The starting design was a 125-residue nanobody modelled against a short chain dehydrogenase-like domain-containing protein from Novosphingobium. Nothing was measured in a lab: the structures were predicted, and each effect was judged by the prediction model's interface score. Residues are numbered sequentially along each chain, not by an antibody scheme.

The target sequence, possibly one domain of the protein: MLVPVGPLPDDPLQAAARFHGEVLPGLLAHLEQAGDHLTLVFDPASFPHEDWRRAAIATLARERTPVRINAIAGDDPAALAATAHYIAHAPGLTGQYLIVAPD

The starting nanobody: QVQLQESGGGLVQAGGSLRLSCAASGRTVSMYDAGWFRKAPGKEREFVAAIDESQDEEYYADSVKGRFAFSRDNAKNTVYLQMNSLKPEDTAVYYCVAVIEIKRPDGGSVNIIYWGQGTQVTVSS

Backbone model:
């Protein structure tokens, strides 16, 4: 199951607050429908966002075992869809925040 | 600047075999998980095979089970796809995908998913 996070503020502290306070509750509803895995899609973001994104995904995956939860970041819809399909077939991948390299 | 390079594609008769290679080059720390996808004309990119390094497990699409075998050479940062009993419907561009860990100068690391450029496999009847 592939779920876009949607737009977040540019400021890393505001983005983290928005994700945890407003976005995450809606994502929990998707977890009830996700089956065995869920992949979040973030828009690309600058380096200051990497730590809070990684921590958020690691925490979410740990709290919701045995559902595999990962996130990817990128802006090419075809690359994102292919990457999400790969993650679905990689049962050892969980709790990861992964940047999709430009082609 | 990491690149994945597929090789080993070509033209082969139905029933024949090919071995694809996917090698990581550039400034790589390690190649963890890898997989193979293929795209035929008029179709979406479809899953073929994947390897899960943490569980040492291999996964295959139903259409290739028993005919294709995944393997790796960690010393060369290379994965392989042995394709046997090839059929015309296996004709496609085959793409490698891998999760590569890149060490940053500050001592941290980042995991990046790379896709290769593809290698053509053509199976004639």
């Amino acid at each position: 199951m592939l779920v876009p996070v949607g737009p977040l503020p540019d400021d890393p502290l505001q983005a983290a607050a928005r994700f945890h306070g407003e976005v995450l509750p809606g994502l929990l509803a998707h977890l009830e429908q996700a089956g065995d895995h869920l992949t979040l899609v973030f828009d690309p973001a600058s380096f200051p966002h990497e730590d809070w994104r990684r921590a958020a995904i690691a925490t979410l995956a740990r709290e919701r075992t045995p559902v595999r939860i990962n996130a990817i970041a990128g802006d090419d819809p075809a690359a994102l869809a292919a990457t999400a399909h790969y993650i679905a077939h990689a049962p050892g991948l969980t709790g990861q925040y992964l940047i999709v390299a430009p082609d | 600047q990491v690149q994945l390079q597929e090789s080993g594609g070509g033209l082969v008769q139905a029933g024949g075999s090919l071995r694809l290679s996917c090698a990581a080059s550039g400034r790589t720390v390690s190649m963890y998980d890898a997989g193979w996808f293929r795209k035929a004309p008029g179709k979406e990119r479809e899953f073929v095979a994947a390897i899960d390094e943490s569980q040492d497990e291999e996964y295959y699409a139903d259409s290739v089970k028993g005919r294709f075998a995944f393997s790796r050479d960690n010393a060369k940062n290379t994965v392989y796809l042995q394709m046997n009993s090839l059929k015309p419907e296996d004709t496609a561009v085959y793409y490698c995908v891998a999760v590569i860990e890149i060490k940053r100068p500050d001592g941290g690391s980042v995991n990046i998913i790379y896709w290769g450029q593809g290698t053509q496999v053509t199976v004639s009847s």

The binder's CDR3 ran along a target strand, with N111 and I113 making backbone hydrogen bonds to the target's I99, and I113 also to A101. Binder residues A34, F37, F47, V97 and W115 met the target helix bearing A82, T83, H85, Y86 and H89. In CDR2, Y59 and D52 touched the target's loop at P91 and G92. The binder's R104 formed a salt bridge with the target's E50, close to the like charge of the target's R54.

The first round changed T to N at position 28, in CDR1, and the result was superior to the starting design by the score. Neither side chain held a steady contact with the target. Far away in CDR3, the binder's S109 gained a backbone hydrogen bond to the target's R54, so any benefit was probably indirect. This design became the incumbent, the best so far and the base for further mutations.

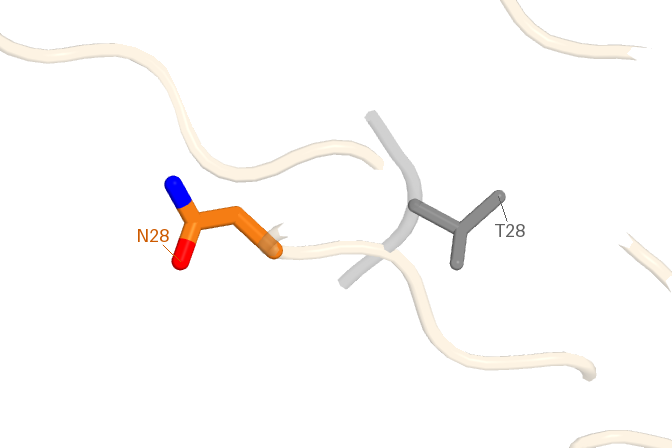
T to N at position 28, with the old binder laid onto the new pose and no target residue near enough to draw; close-ups show the old side chain in gray, the new in orange and target residues in blue. Dashes in these pictures mark polar contacts in a single prediction; only those that persist from model to model count as bonds in the text.

G to I at position 35, also in CDR1, was computed to be strongly unfavorable. The glycine had only grazed the target's Y86, and with isoleucine the model could not place the binder confidently. A branched side chain may not fit where there had been none. The incumbent stayed.

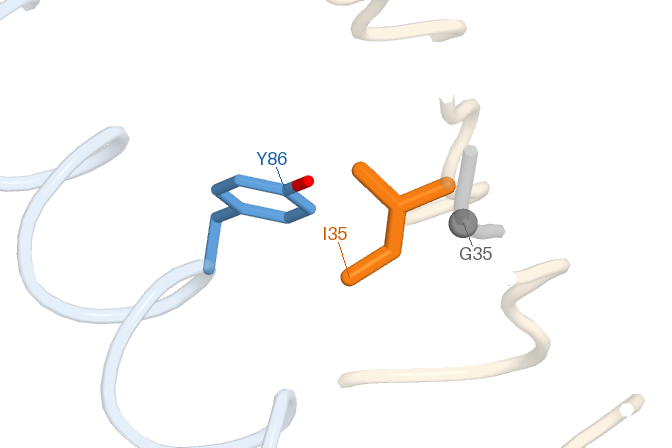
G to I at position 35, shown with the target's Y86.

Changing N to E at position 111, in CDR3, left the score about level. Glutamate kept the contact with the target's L98 and the backbone bond to I99, and added a salt bridge with R54. Exposed ion pairs often barely repay the cost of shedding water, which may be why this one brought no gain. The mutation was not kept.

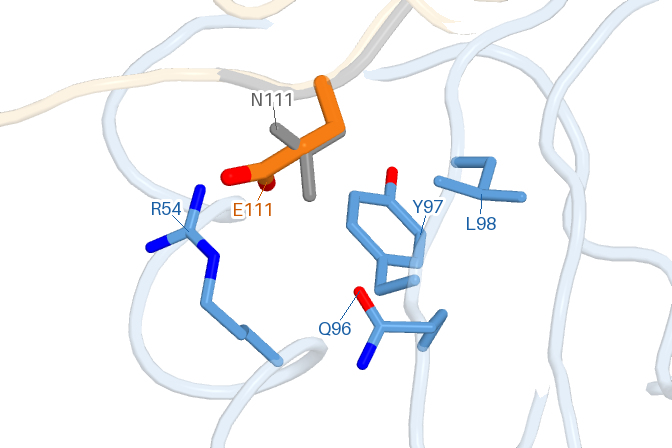
N to E at position 111, with target residues R54, Q96, Y97 and L98.

In CDR2, D to S at position 52 was inferior to the incumbent by the score. Aspartate had rested against the target's G92, whereas the shorter, uncharged serine made no lasting contact. That was the visible difference, though not necessarily the cause, and aspartate stayed.

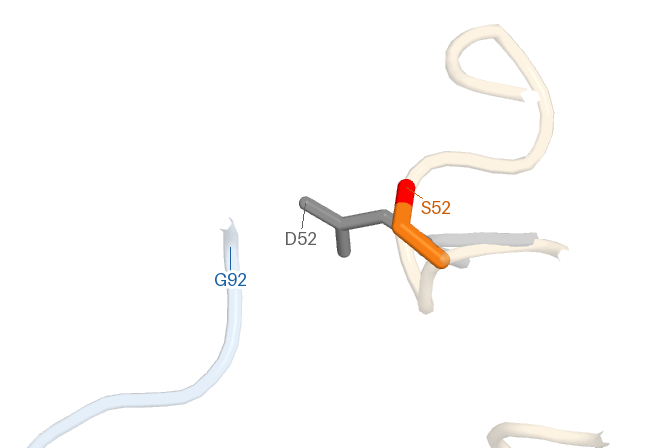
D to S at position 52, beside the target's G92.

The next round tried D to L at position 52, which was far inferior by the score. Leucine touched the target's A90 as well as G92. Elsewhere the binder's I113 picked up the target's Y86 and V100, while its N111 lost L98. A hydrophobic group may sit poorly against the loop's polar backbone, and the distant changes suggest a shifted pose. Leucine was dropped.

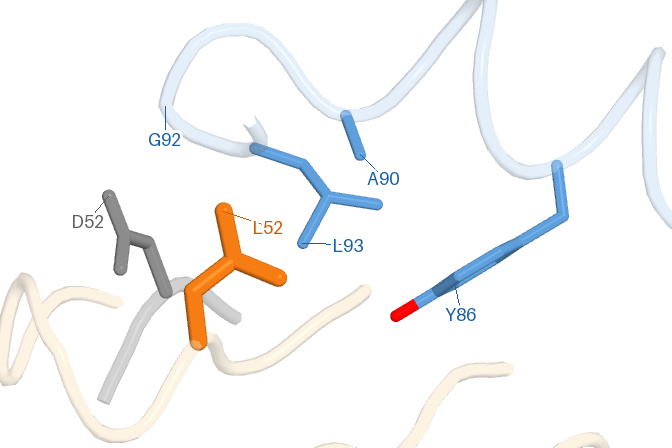
D to L at position 52, with target residues Y86, A90, G92 and L93.

V to W at position 110, in CDR3, was computed to be unfavorable. Valine had lain against the target's I99. Tryptophan left it for the target's F47 and a hydrogen bond with E50. Meanwhile the binder's R104 came close to the target's positive R54, and the binder's N111 lost L98. The large ring seems to have traded a snug fit on the strand for a less useful one on the helix, and valine was retained.

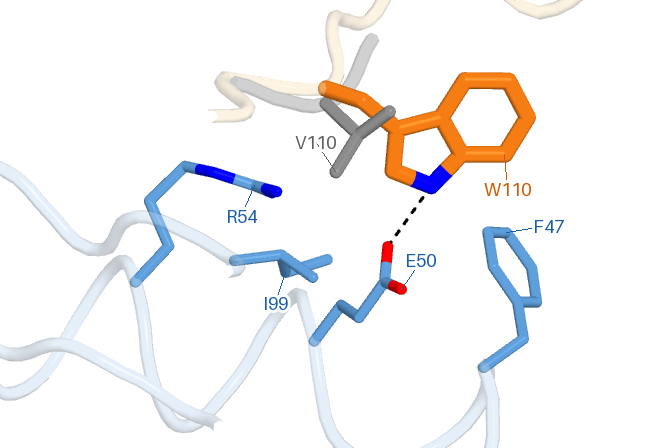
V to W at position 110, with target residues F47, E50, R54 and I99.

Back in CDR1, D to L at position 33 came out far inferior by the score and was discarded. Both side chains only brushed the target's Y86 and L93, and the one new contact was between the binder's I113 and the target's Y86. The contacts do not explain so large a drop.

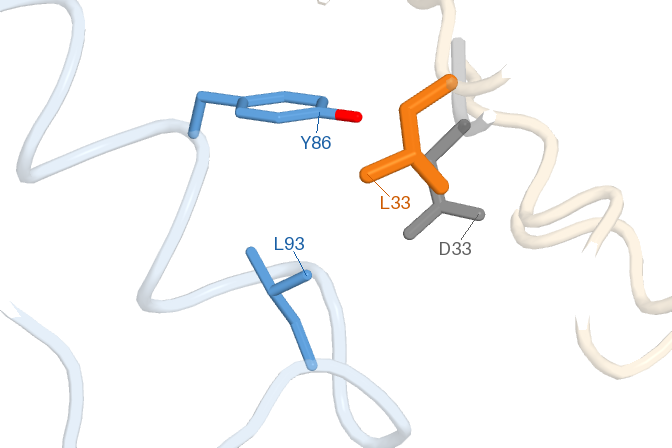
D to L at position 33, near the target's Y86 and L93.

With N to Y at position 111, the score was essentially unchanged. The backbone bond to the target's I99 survived, as expected of a bond that needs no side chain, but the ring did not take over asparagine's contact with L98. Losing that contact apparently cost little here. The incumbent stood.

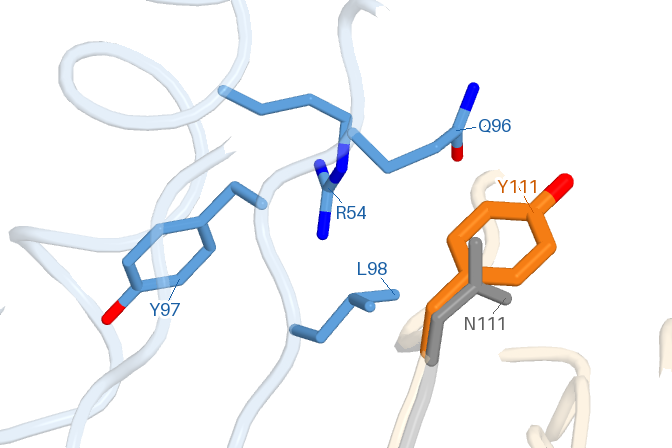
N to Y at position 111, with target residues R54, Q96, Y97 and L98.

I to L at position 113, in CDR3, was computed to be unfavorable. Isoleucine had sat between the target's helix and strand, against T83 and L98. Leucine kept T83 and the backbone bonds to I99 and A101, but exchanged L98 for Y86, and the binder's N111 also lost L98. Because the two residues are isomers, shape is the likely cause: isoleucine branches at the beta carbon, which suits a strand, while leucine carries its bulk farther out. Isoleucine stayed.

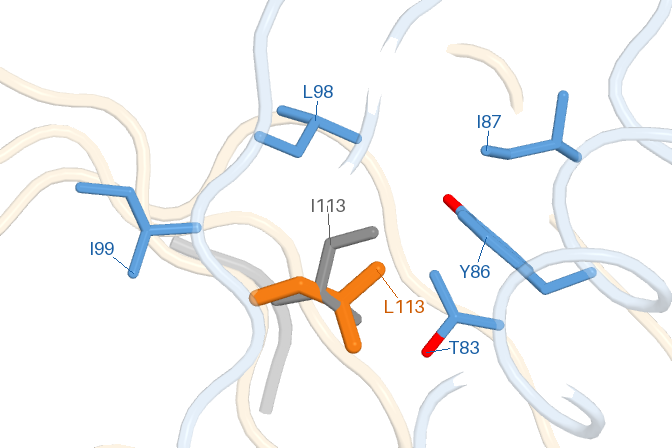
I to L at position 113, with target residues T83, Y86, I87, L98 and I99.

Replacing V with I at position 110 was computed to be neutral. Isoleucine held on to the target's I99 and also reached E50, while the binder's framework R45 gained a contact with the target's A82. The site evidently had room for an extra carbon on a similar shape, but without a gain the mutation was not adopted.

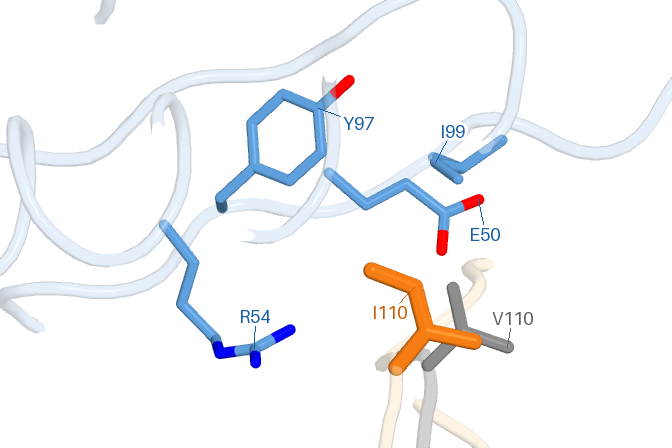
V to I at position 110, with target residues E50, R54, Y97 and I99.

A to Q at position 34, in CDR1, was inferior by the score. In the incumbent, alanine made only glancing contact with the target's Y86. Glutamine did no more, and the binder's N111 lost the target's L98. The longer polar chain found no partner and may have been hard to accommodate, so alanine remained.

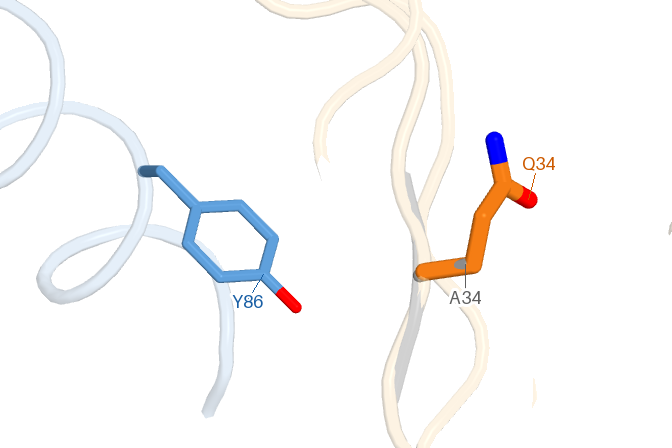
A to Q at position 34, beside the target's Y86.

The following round took I to Q at position 113, a mutation computed to be highly unfavorable. Isoleucine had packed against the target's T83 and L98 while pairing with the strand, and the glutamine variant gave no reliable pose. A polar amide probably cannot substitute in this largely nonpolar spot. The incumbent was unaffected.

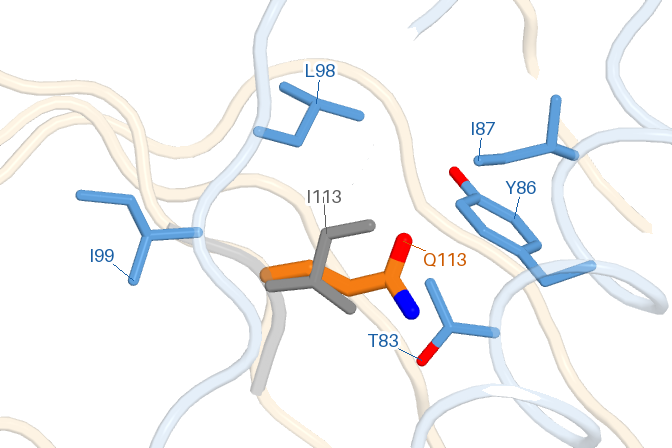
I to Q at position 113, with the variant laid onto the earlier design's pose and target residues T83, Y86, I87, L98 and I99 drawn.

By the score, A to Y at position 34 was far inferior, and it was set aside. Where alanine had lightly touched the target's Y86, tyrosine left the model unable to settle on a complex. Together with glutamine here and isoleucine at position 35, this suggests little spare room, either against the target's helix or within the nanobody's own fold.

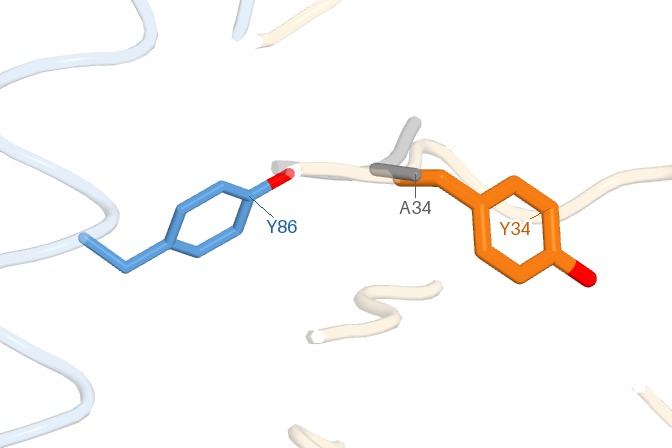
A to Y at position 34, with the variant laid onto the earlier design's pose beside the target's Y86.

D to G at position 52 made no real difference to the score and was not carried forward. Glycine gave up the contact with the target's G92, while the binder's D33 and V99 both gained the target's L93. Serine had lost the same G92 contact and fared worse, so that loss alone cannot account for its result. With glycine, the new packing on L93 may have compensated.

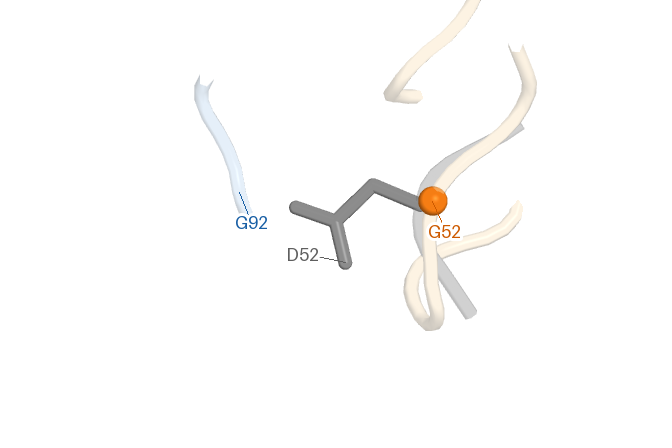
D to G at position 52, beside the target's G92.

Trimming I to A at position 112, in CDR3, was computed to be about neutral. Isoleucine had covered the target's I99 and A101, and alanine reached only I99. This side chain points to the opposite face of the strand from that of residue 113, and its bulk appeared dispensable. The incumbent kept isoleucine.

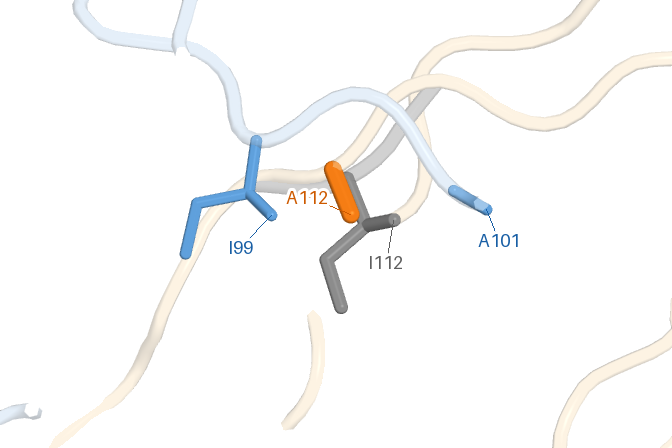
I to A at position 112, with the target's I99 and A101.

D to W at position 33 came out roughly even with the incumbent by the score. Unlike aspartate, tryptophan packed against the target's A90 and L93 and hydrogen-bonded to the backbone of P91. The binder's R45 gained packing and a hydrogen bond with the target's Y86, and its F37 moved from the target's H85 to H89. The binder's F47 lost the target's H89, and its N111 lost L98. Gains and losses seem to have cancelled, and the mutation was not kept. The result does suggest that leucine's poor showing here was not simply due to size or lost charge.

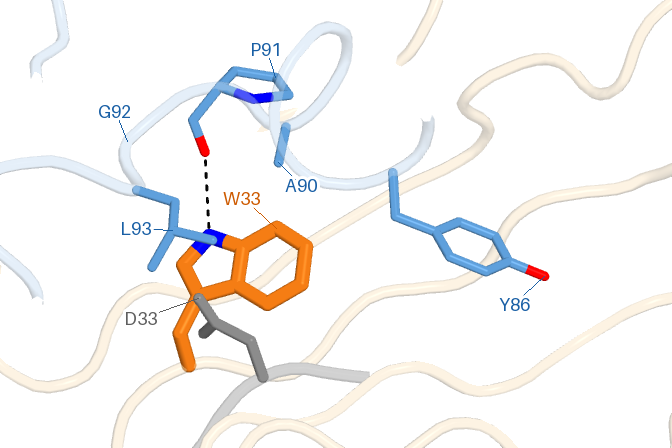
D to W at position 33, with target residues Y86, A90, P91, G92 and L93.

N to L at position 111 was computed to be favorable. Leucine kept the backbone bond to the target's I99 and lay across both Q96 and L98, while the binder's Y32 gained a contact with the target's L93. Since glutamate and tyrosine had brought no gain, a medium aliphatic side chain seems the best match for this stretch of strand. The design, now carrying N28 and L111, became the incumbent.

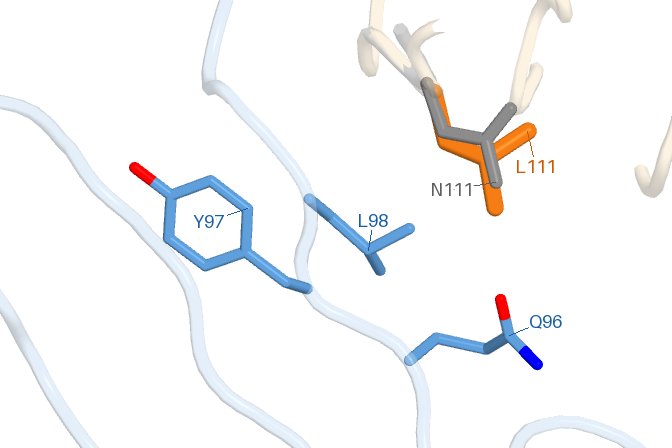
N to L at position 111, with target residues Q96, Y97 and L98.

On that background, I to V at position 113 was superior by the score and was kept. Valine made the same contacts as isoleucine, packing against the target's T83 and L98 and bonding through its backbone to I99 and A101. The contacts therefore do not explain the gain. One reading, consistent with leucine and glutamine, is that the site prefers a compact, beta-branched nonpolar residue.

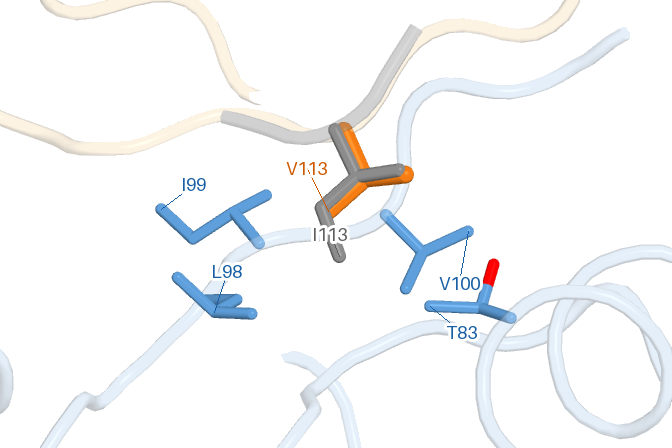
I to V at position 113, with target residues T83, L98, I99 and V100.

The best design overall combined T to N at position 28, N to L at position 111 and I to V at position 113. It was far superior to the start by the score, and its interface was predicted with confidence.

Its sequence: QVQLQESGGGLVQAGGSLRLSCAASGRNVSMYDAGWFRKAPGKEREFVAAIDESQDEEYYADSVKGRFAFSRDNAKNTVYLQMNSLKPEDTAVYYCVAVIEIKRPDGGSVLIVYWGQGTQVTVSS

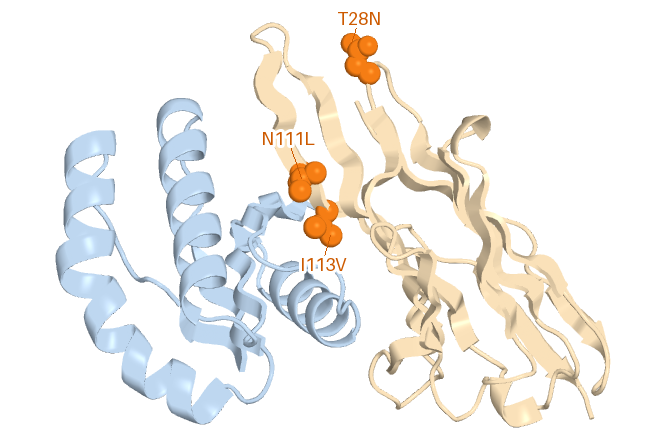
The whole final complex, with the target in pale blue, the binder in pale orange and the side chains that differ from the start as orange spheres.

For this target, the predictions favor a CDR3 that pairs with the strand at the target's I99 and A101 and covers its nonpolar side chains. Binder position 113 was especially sensitive and did best with valine, ahead of isoleucine, while leucine and especially glutamine were unfavorable. Position 111 did best with leucine over the target's Q96 and L98. Position 110 suited valine or isoleucine against the target's I99, but not tryptophan, and position 112 tolerated alanine.

Around that strand, the modelled interface rested on the binder's F37, F47, V97, V99 and W115 against the target helix containing Y86, on the binder's Y32, D33 and Y59 against the target's P91 and L93, and on the salt bridge from the binder's R104 to the target's E50. Apart from D33, none of these was mutated, so their side-chain preferences remain untested.

Elsewhere on the binder, the predictions favor asparagine at position 28, small residues at 34 and 35, and aspartate or glycine at 52. They argue against leucine at 33 and against serine or leucine at 52. They also give little reason to chase extra contacts for their own sake, since neither a new salt bridge nor the hydrogen bonds from added tryptophans improved the score.